The target is ribonuclease VapC from Acidobacteriota.

Target sequence: MILADTSVWIDHLRGTSSALRFELEQGRIVMHPYVTAELALGSLKDRRKTVAMLEMLPQLQVAMLSEVRRMAEAHKLHGKGIGLVDVHLIASVMITPGTSLWTVDKRLHGVAEAMRVHRTIL

Starting binder sequence: MDESSRREDDKMELKMLELILILLKQRIKRAREKNGSEEDEEEIEELKELEEEVEEEIEELEEELEDD

Computed backbone of the complex, before any changes:
């Protein structure tokens, strides 16, 4: 299973890439409540309908704040150029066996790779 | 908002709606494969209504984008 972060969703919406569509058709994409929230803050015409539909995807658990802080300390994630949402996404993937993080953001990808939770999709 | 921005937003919305349609079709297929319970039938009908609404919105956006 693959968690596509906000950057992957936005890249698909702006471009002609079919990678996200293909992985969705194969049933491999999962969602995170924070990715849905970031997409809902975008310029989409019907936010309510979009949110409702994105919530039809399998949802990862949101890690408890204490788990996120312990992970961030253990892996020294501060100062890596990633935000709080990014750290939450990594934490949720770390606690969910068989799930990996797909992102087009180079900094987040590098962190995910170092923690061996990354997914590379062309 | 200028027309270039609105048109880009419409294109993004169209792409989002196309993905949503895929999700709806998959959810309907899964609901049909489970069993024929009354709850599953109600869910299927609700999902079909949403599917029709999304298809209609796609058609409307495609028409707006064709005028250019």

All structures and binding outcomes described here are computed, not measured.

## Variant 1

What does M16V+L19Q, in the binder's first helix, do to the starting design?

Result: It is strongly disfavored by the calculation. Originally, M16 rests against target L13, L44 and T50, and L19 against target W9, H12, R21 and L24. The variant cannot be placed reliably on the target. Valine is shorter and glutamine more polar, so either may weaken this largely hydrophobic contact. The starting design remains the reference, the best design so far.

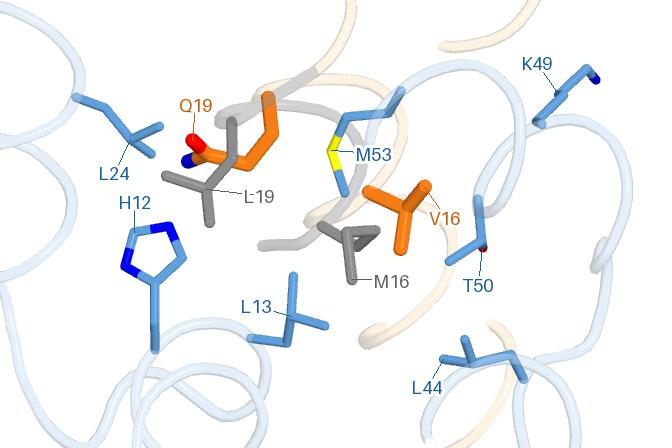
L19Q and M16V near target H12, L13, L24, L44 and M53, with old side chains gray, new ones orange and target residues blue. These views use one predicted model apiece and draw its polar contacts as dashes; the text follows the consensus of the predictions, so the two can differ.

## Variant 2

How does the first helix respond to K15L+L19P+I20M+Q26H?

Result: Binding is predicted to be far weaker. In the reference, K15 lies along target H12, L13 and G15, L19 sits by target W9, I20 touches target M53, and Q26 hydrogen-bonds to the backbone of target L24. No dependable binding geometry emerges afterward. A helix-breaking proline is a plausible culprit, though it is not tested alone.

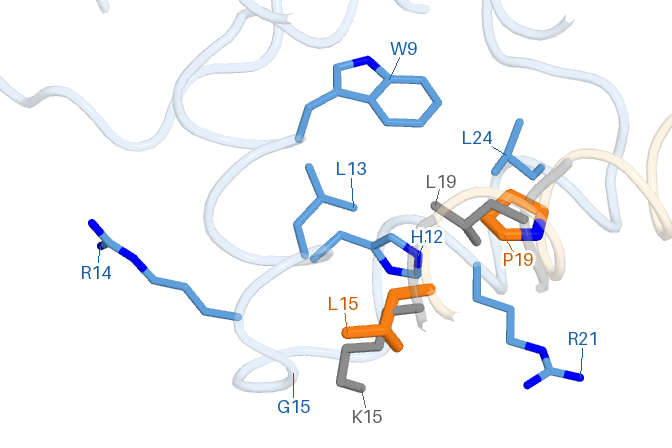
L19P and K15L with target W9, H12, L13, G15, R21 and L24.

## Variant 3

What follows from L19Y+I22M+L23M+L24Q, all in the first helix?

Result: The predicted effect is strongly negative. These positions form a hydrophobic strip: L19 meets target W9 and its neighbors, I22 target R21 and E25, L23 target L57, and binder L24 target M53 and M56. Reshaping the strip and adding polar groups may spoil its fit, but the modelled complex is too uncertain to show how.

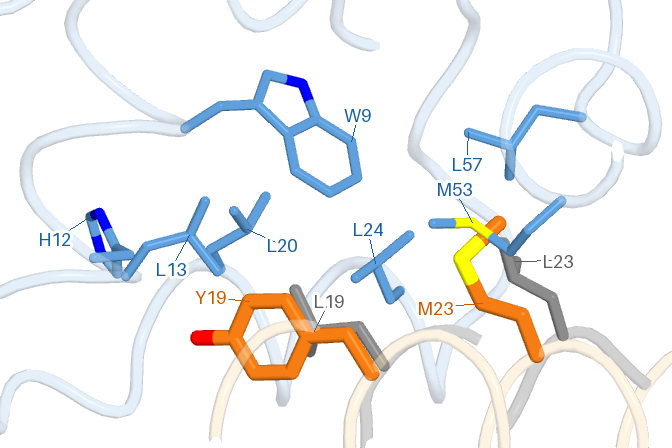
L19Y and L23M with target W9, H12, L13, L24, M53 and L57.

## Variant 4

How does M16V+E57Y, with a replacement in each helix, compare with the reference?

Result: It is computed to be highly unfavorable, and its position on the target is unresolved. Tyrosine removes the charge of E57, which sits near the like-charged target D46 but forms a salt bridge with target K49. M16V also appears in variant 1, suggesting that valine is a poor substitute for methionine's reach toward target L13 and L44, although neither variant isolates it.

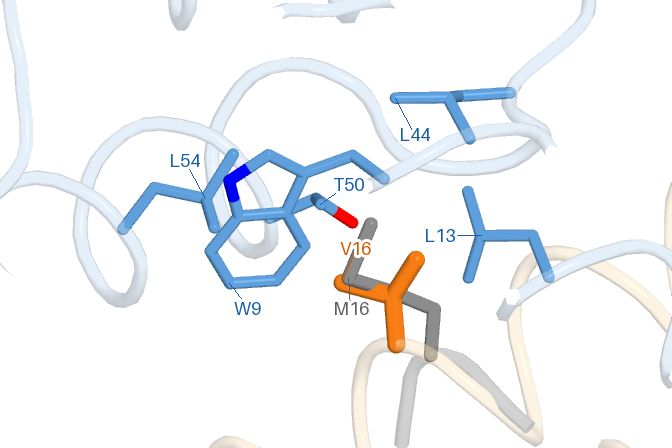
M16V with target W9, L13, L44, T50 and L54.

## Variant 5

What is the effect of L23F in the first helix together with E57Q in the second?

Result: L23F+E57Q is predicted to impair binding. Phenylalanine adds a rigid ring where L23 meets target L57, and glutamine cannot keep the salt bridge from E57 to target K49. Crowding or lost charge could be responsible, but there is no trustworthy model of the complex to distinguish them.

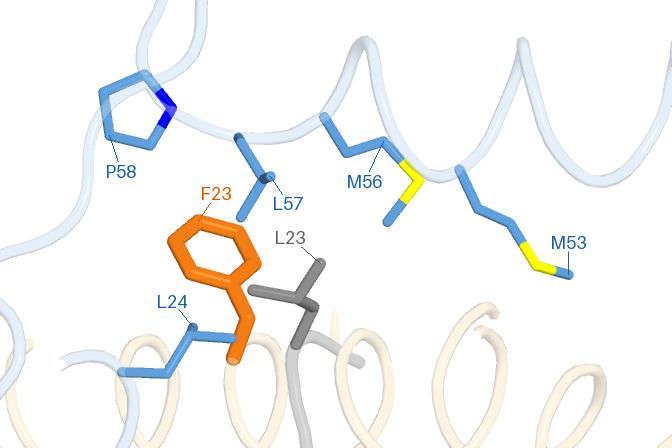
L23F with target L24, M53, M56, L57 and P58.

## Variant 6

How does K15L+E53D, again spanning both helices, fare?

Result: The calculation disfavors it. K15 reaches target H12, L13 and G15, whereas leucine retains only L13. Aspartate keeps the charge of E53 but is shorter, and the salt bridge to target K49 disappears. Both replacements give up contacts, and either loss could matter. The starting design is still the reference.

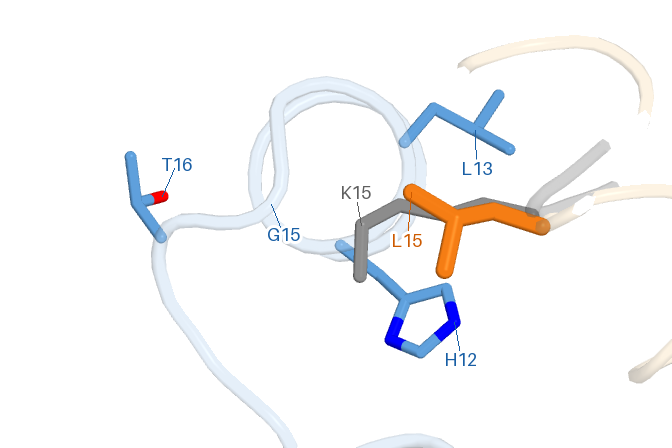
K15L with target H12, L13, G15 and T16.

## Variant 7

What happens with E13W+L50F, which puts an aromatic residue in each helix?

Result: The variant is predicted to bind more tightly. E13 touches only target K45, while tryptophan spreads across K45, D46 and K49. Likewise, phenylalanine extends the contact of binder L50 with target M53 to include K49 and A52. Broad rings can cover the hydrocarbon stems of lysines as well as nonpolar side chains, which may explain the joint gain. This variant becomes the reference.

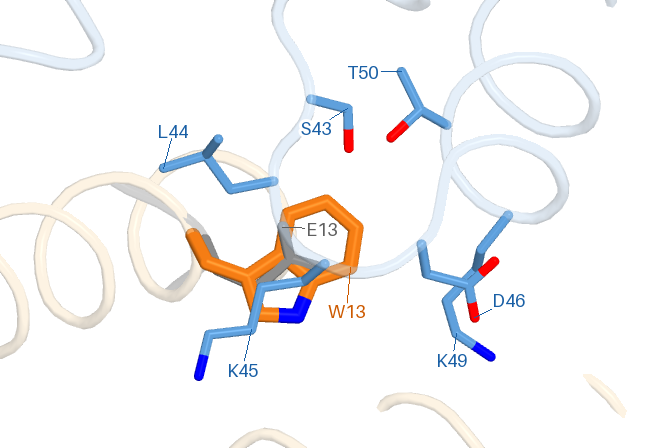
E13W with target L44, K45, D46, K49 and T50.

## Variant 8

What do the smaller residues of D9S+I20G do in the first helix?

Result: They are strongly favored by the calculation. D9 has no lasting contact, and serine only grazes target S43. Glycine gives up most of the contact between I20 and target M53, and binder L24 loses M53 too. However, binder M16 gains target L44, M53 and L54 relative to the reference. Glycine usually destabilizes helices, but here removing bulk may let M16 settle more deeply. Both replacements enter the reference, their separate contributions unknown.

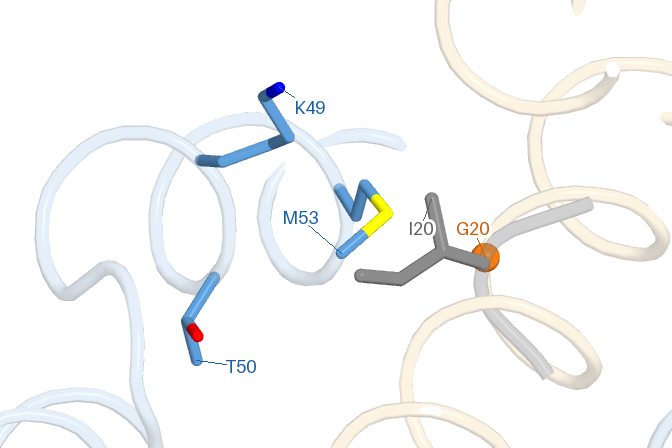
I20G with target K49, T50 and M53.

## Variant 9

How does L19Y+L23A+L24R+Q26R, along the first helix, compare with this reference?

Result: It is predicted to bind more weakly. Tyrosine occupies much the same site as L19, adding target L13 and L20 and a hydrogen bond to the H12 backbone. Alanine at 23 keeps target L57 but loses M56, which arginine at 24 still touches. R26 bonds to the backbone of target E25 instead of L24, and binder E18 gains a salt bridge with target R21.

The new polar contacts bring no net benefit. Reduced hydrophobic coverage at 23 is one possible reason, but the contacts do not settle it.

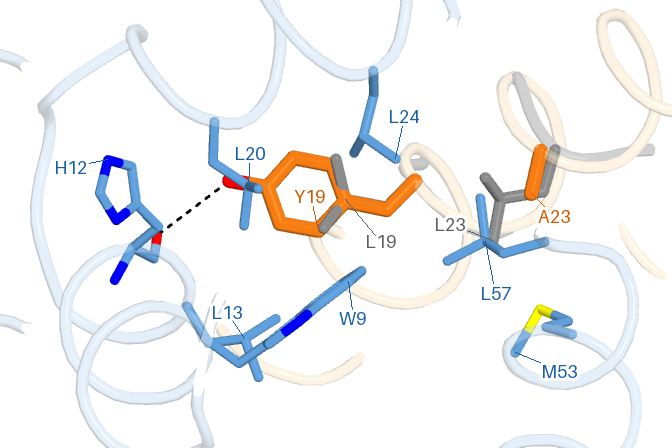
L19Y and L23A with target W9, H12, L13, L20, L24 and L57.

## Variant 10

What comes of R27I+F50L, which restores the original leucine in the second helix?

Result: The pair is computed to be unfavorable. Isoleucine touches target M56 just as R27 does. F50 covers target K49, A52, M53 and M56, while leucine merely brushes M56. Binder L23 gains target L24, but binder L17 and L47 lose target M53 and M56, respectively. The ring probably helps seat this part of the interface, so the reference keeps F50 along with R27.

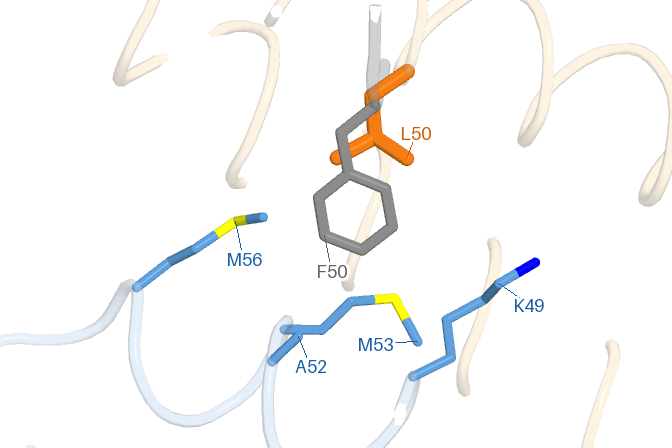
F50L with target K49, A52, M53 and M56.

## Variant 11

What happens when D10N+E53S removes a negative charge from each helix?

Result: Predicted binding is essentially unchanged. The salt bridge from D10 to target K45 fades to a marginal contact, and that from E53 to target K49 becomes a serine hydrogen bond. Exposed salt bridges compete with water and often contribute little, which may apply here. Neither replacement is carried forward.

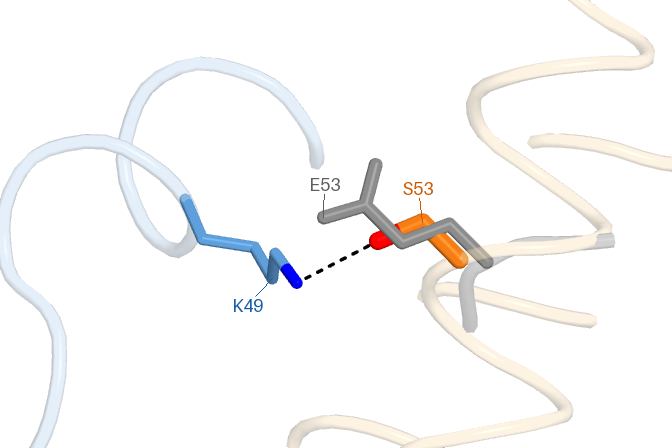
E53S with target K49.

## Variant 12

How does K15R+L23I+E49A+E57D, with two replacements per helix, perform?

Result: It is predicted to improve binding. In this reference, K15 touches target L13 and G15, and arginine adds H12 and a hydrogen bond to the L13 backbone. Isoleucine at 23 keeps target M56 and L57 and adds target L24. D57 preserves the salt bridge with target K49, while binder position 49 stays out of contact. Binder V54 gains target M53, and binder L24 loses M56.

The better fit at 15 and 23 is a plausible source of the gain, though no replacement is isolated. All four join the reference.

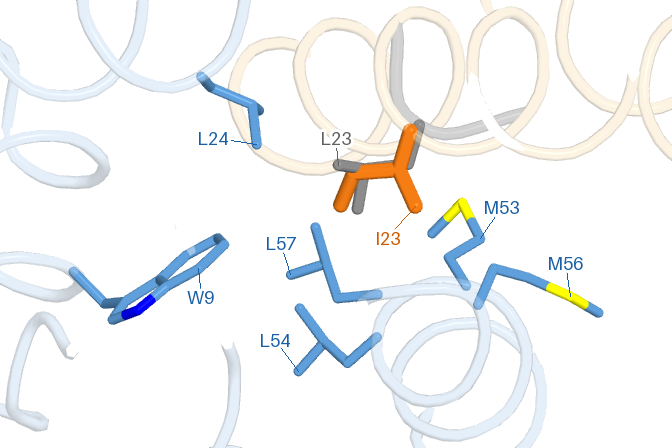
L23I with target W9, L24, M53, M56 and L57.

## Variant 13

What is the outcome of R15M+L17F+R30L in the first helix plus F50Y in the second?

Result: The calculation strongly disfavors this combination. Methionine at 15 loses target G15 and the hydrogen bond to the L13 backbone, and leucine at 30 loses arginine's bond to the target M56 backbone. F17 adds target K49 to its M53 contact, and Y50 keeps the contacts of F50 while bonding to the K49 backbone.

Meanwhile, binder W13 loses target K49, and binder M16 loses target L44 and M53. The added bulk may displace these central residues, compounding the loss of the arginines.

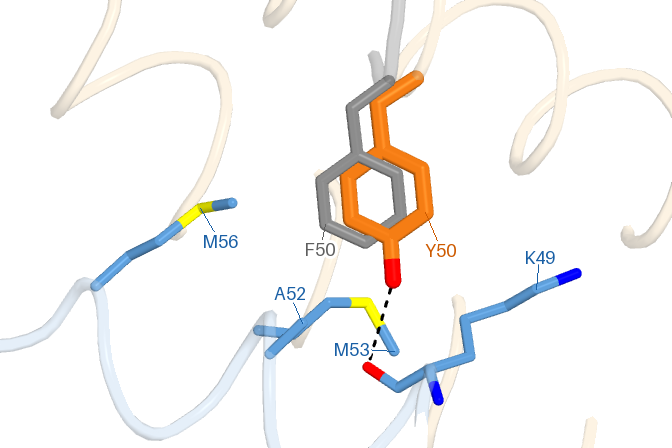
F50Y with target K49, A52, M53 and M56.

## Variant 14

How do the larger aromatics of E18Y+F50W, one in each helix, affect the reference?

Result: The predicted effect is negative. E18 only skims target R21, and tyrosine finds no stable partner. Tryptophan at 50 keeps target K49 and M56 but loses A52 and M53. Binder L17 and V54 also lose M53, although binder L24 regains M56. The larger ring may fit poorly enough to hold its neighbors away from target M53.

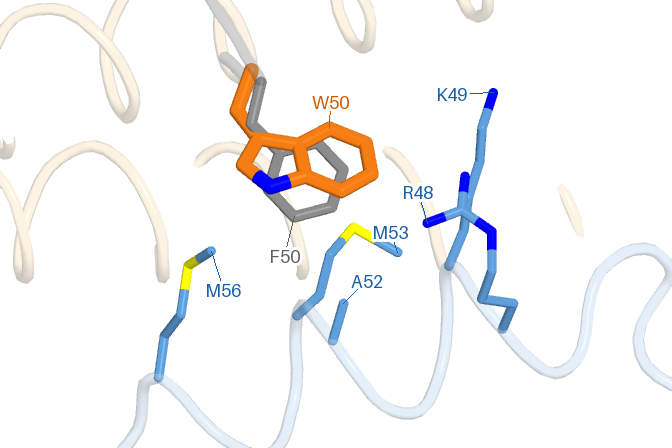
F50W with target R48, K49, A52, M53 and M56.

## Variant 15

What does S4E, near the binder's N-terminus, do together with E53S?

Result: The calculation shows no clear preference. Position 4 is out of contact with either residue. Serine at 53 again trades the salt bridge with target K49 for a hydrogen bond, and binder F50 loses target M56. As in variant 11, position 53 seems not to need a charge. The reference stands.

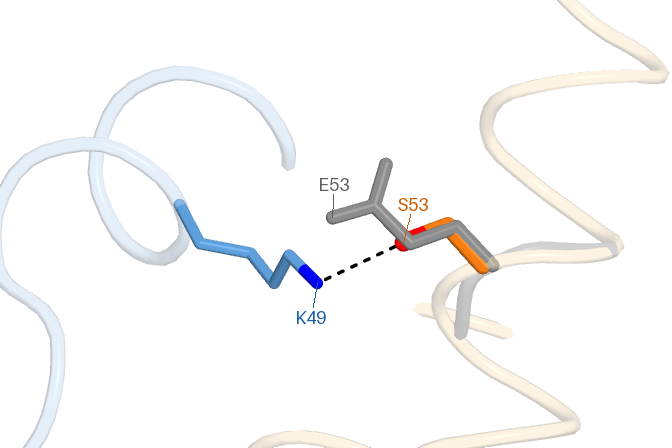
E53S with target K49.

## Variant 16

How does D10N+K11E, early in the first helix, fare?

Result: It is computed to be about neutral. Asparagine loses the salt bridge from D10 to target K45, and neither lysine nor glutamate at 11 engages the target. This edge of the binder appears tolerant of charge changes, and the reference is retained.

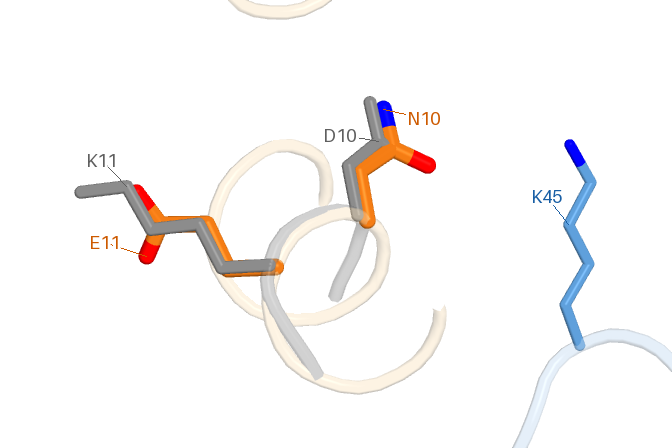
D10N and K11E with target K45.

## Variant 17

What is the effect of D10N+Q26L, both in the first helix?

Result: Predicted binding stays about the same. The salt bridge to target K45 is lost again. Q26 hydrogen-bonds to the backbones of target L24 and E25, whereas leucine makes only glancing contact with them and G27. Binder R30 also loses its bond to the target M56 backbone. These peripheral bonds appear dispensable, but the replacements offer no advantage and are not kept.

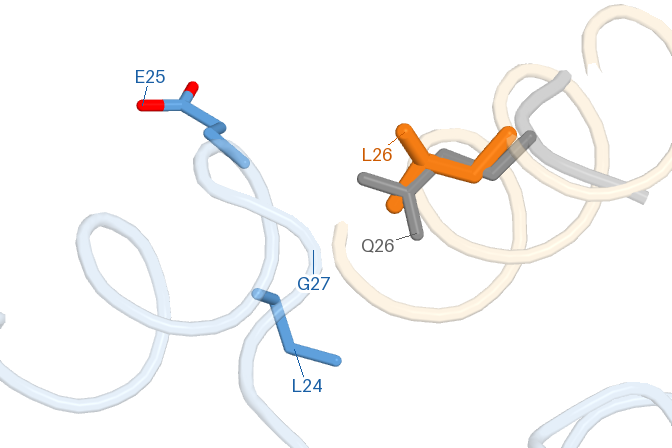
Q26L with target L24, E25 and G27.

## What the predictions favor

The best design is variant 12, carrying D9S+E13W+K15R+I20G+L23I+E49A+L50F+E57D. It is predicted to bind far more tightly than the starting design, with a confidently modelled interface.

Final binder sequence: MDESSRRESDKMWLRMLELGLIILKQRIKRAREKNGSEEDEEEIEELKAFEEEVEEDIEELEEELEDD

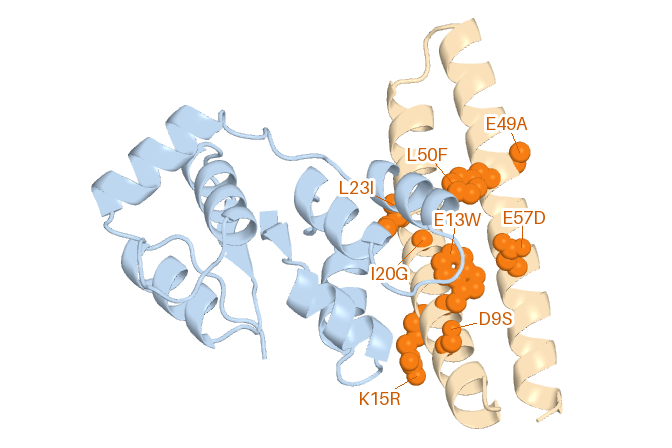
The whole final complex, with the target pale blue, the binder pale orange and side chains that differ from the start as orange spheres.

The predictions favor a hydrophobic face along the binder's first helix. M16 reaches target L13, L44, M53 and L54, L19 sits by target W9 and H12, I22 by target R21 and E25, and I23 by target L24, M56 and L57. Glycine at 20 appears to leave useful room near target M53. Beside this core, the favored residues are tryptophan at 13 across target L44 through K49, and phenylalanine at 50 over target K49, A52, M53 and M56.

Among polar positions, the calculations favor arginine at 15, bonded to the target L13 backbone, and an acid at 57, paired with target K49. The charges at binder 10 and 53 and the hydrogen bonds from 26 and 30 seem optional.

The changes to avoid, all judged in combinations, are shortening M16, putting polar residues or proline at 19, placing nonpolar residues at 15, removing the acid at 57, and exchanging F50 for leucine, tyrosine or tryptophan. Extra bulk or hydrogen bonds bring no predicted gain when they come at the cost of close packing around target M53.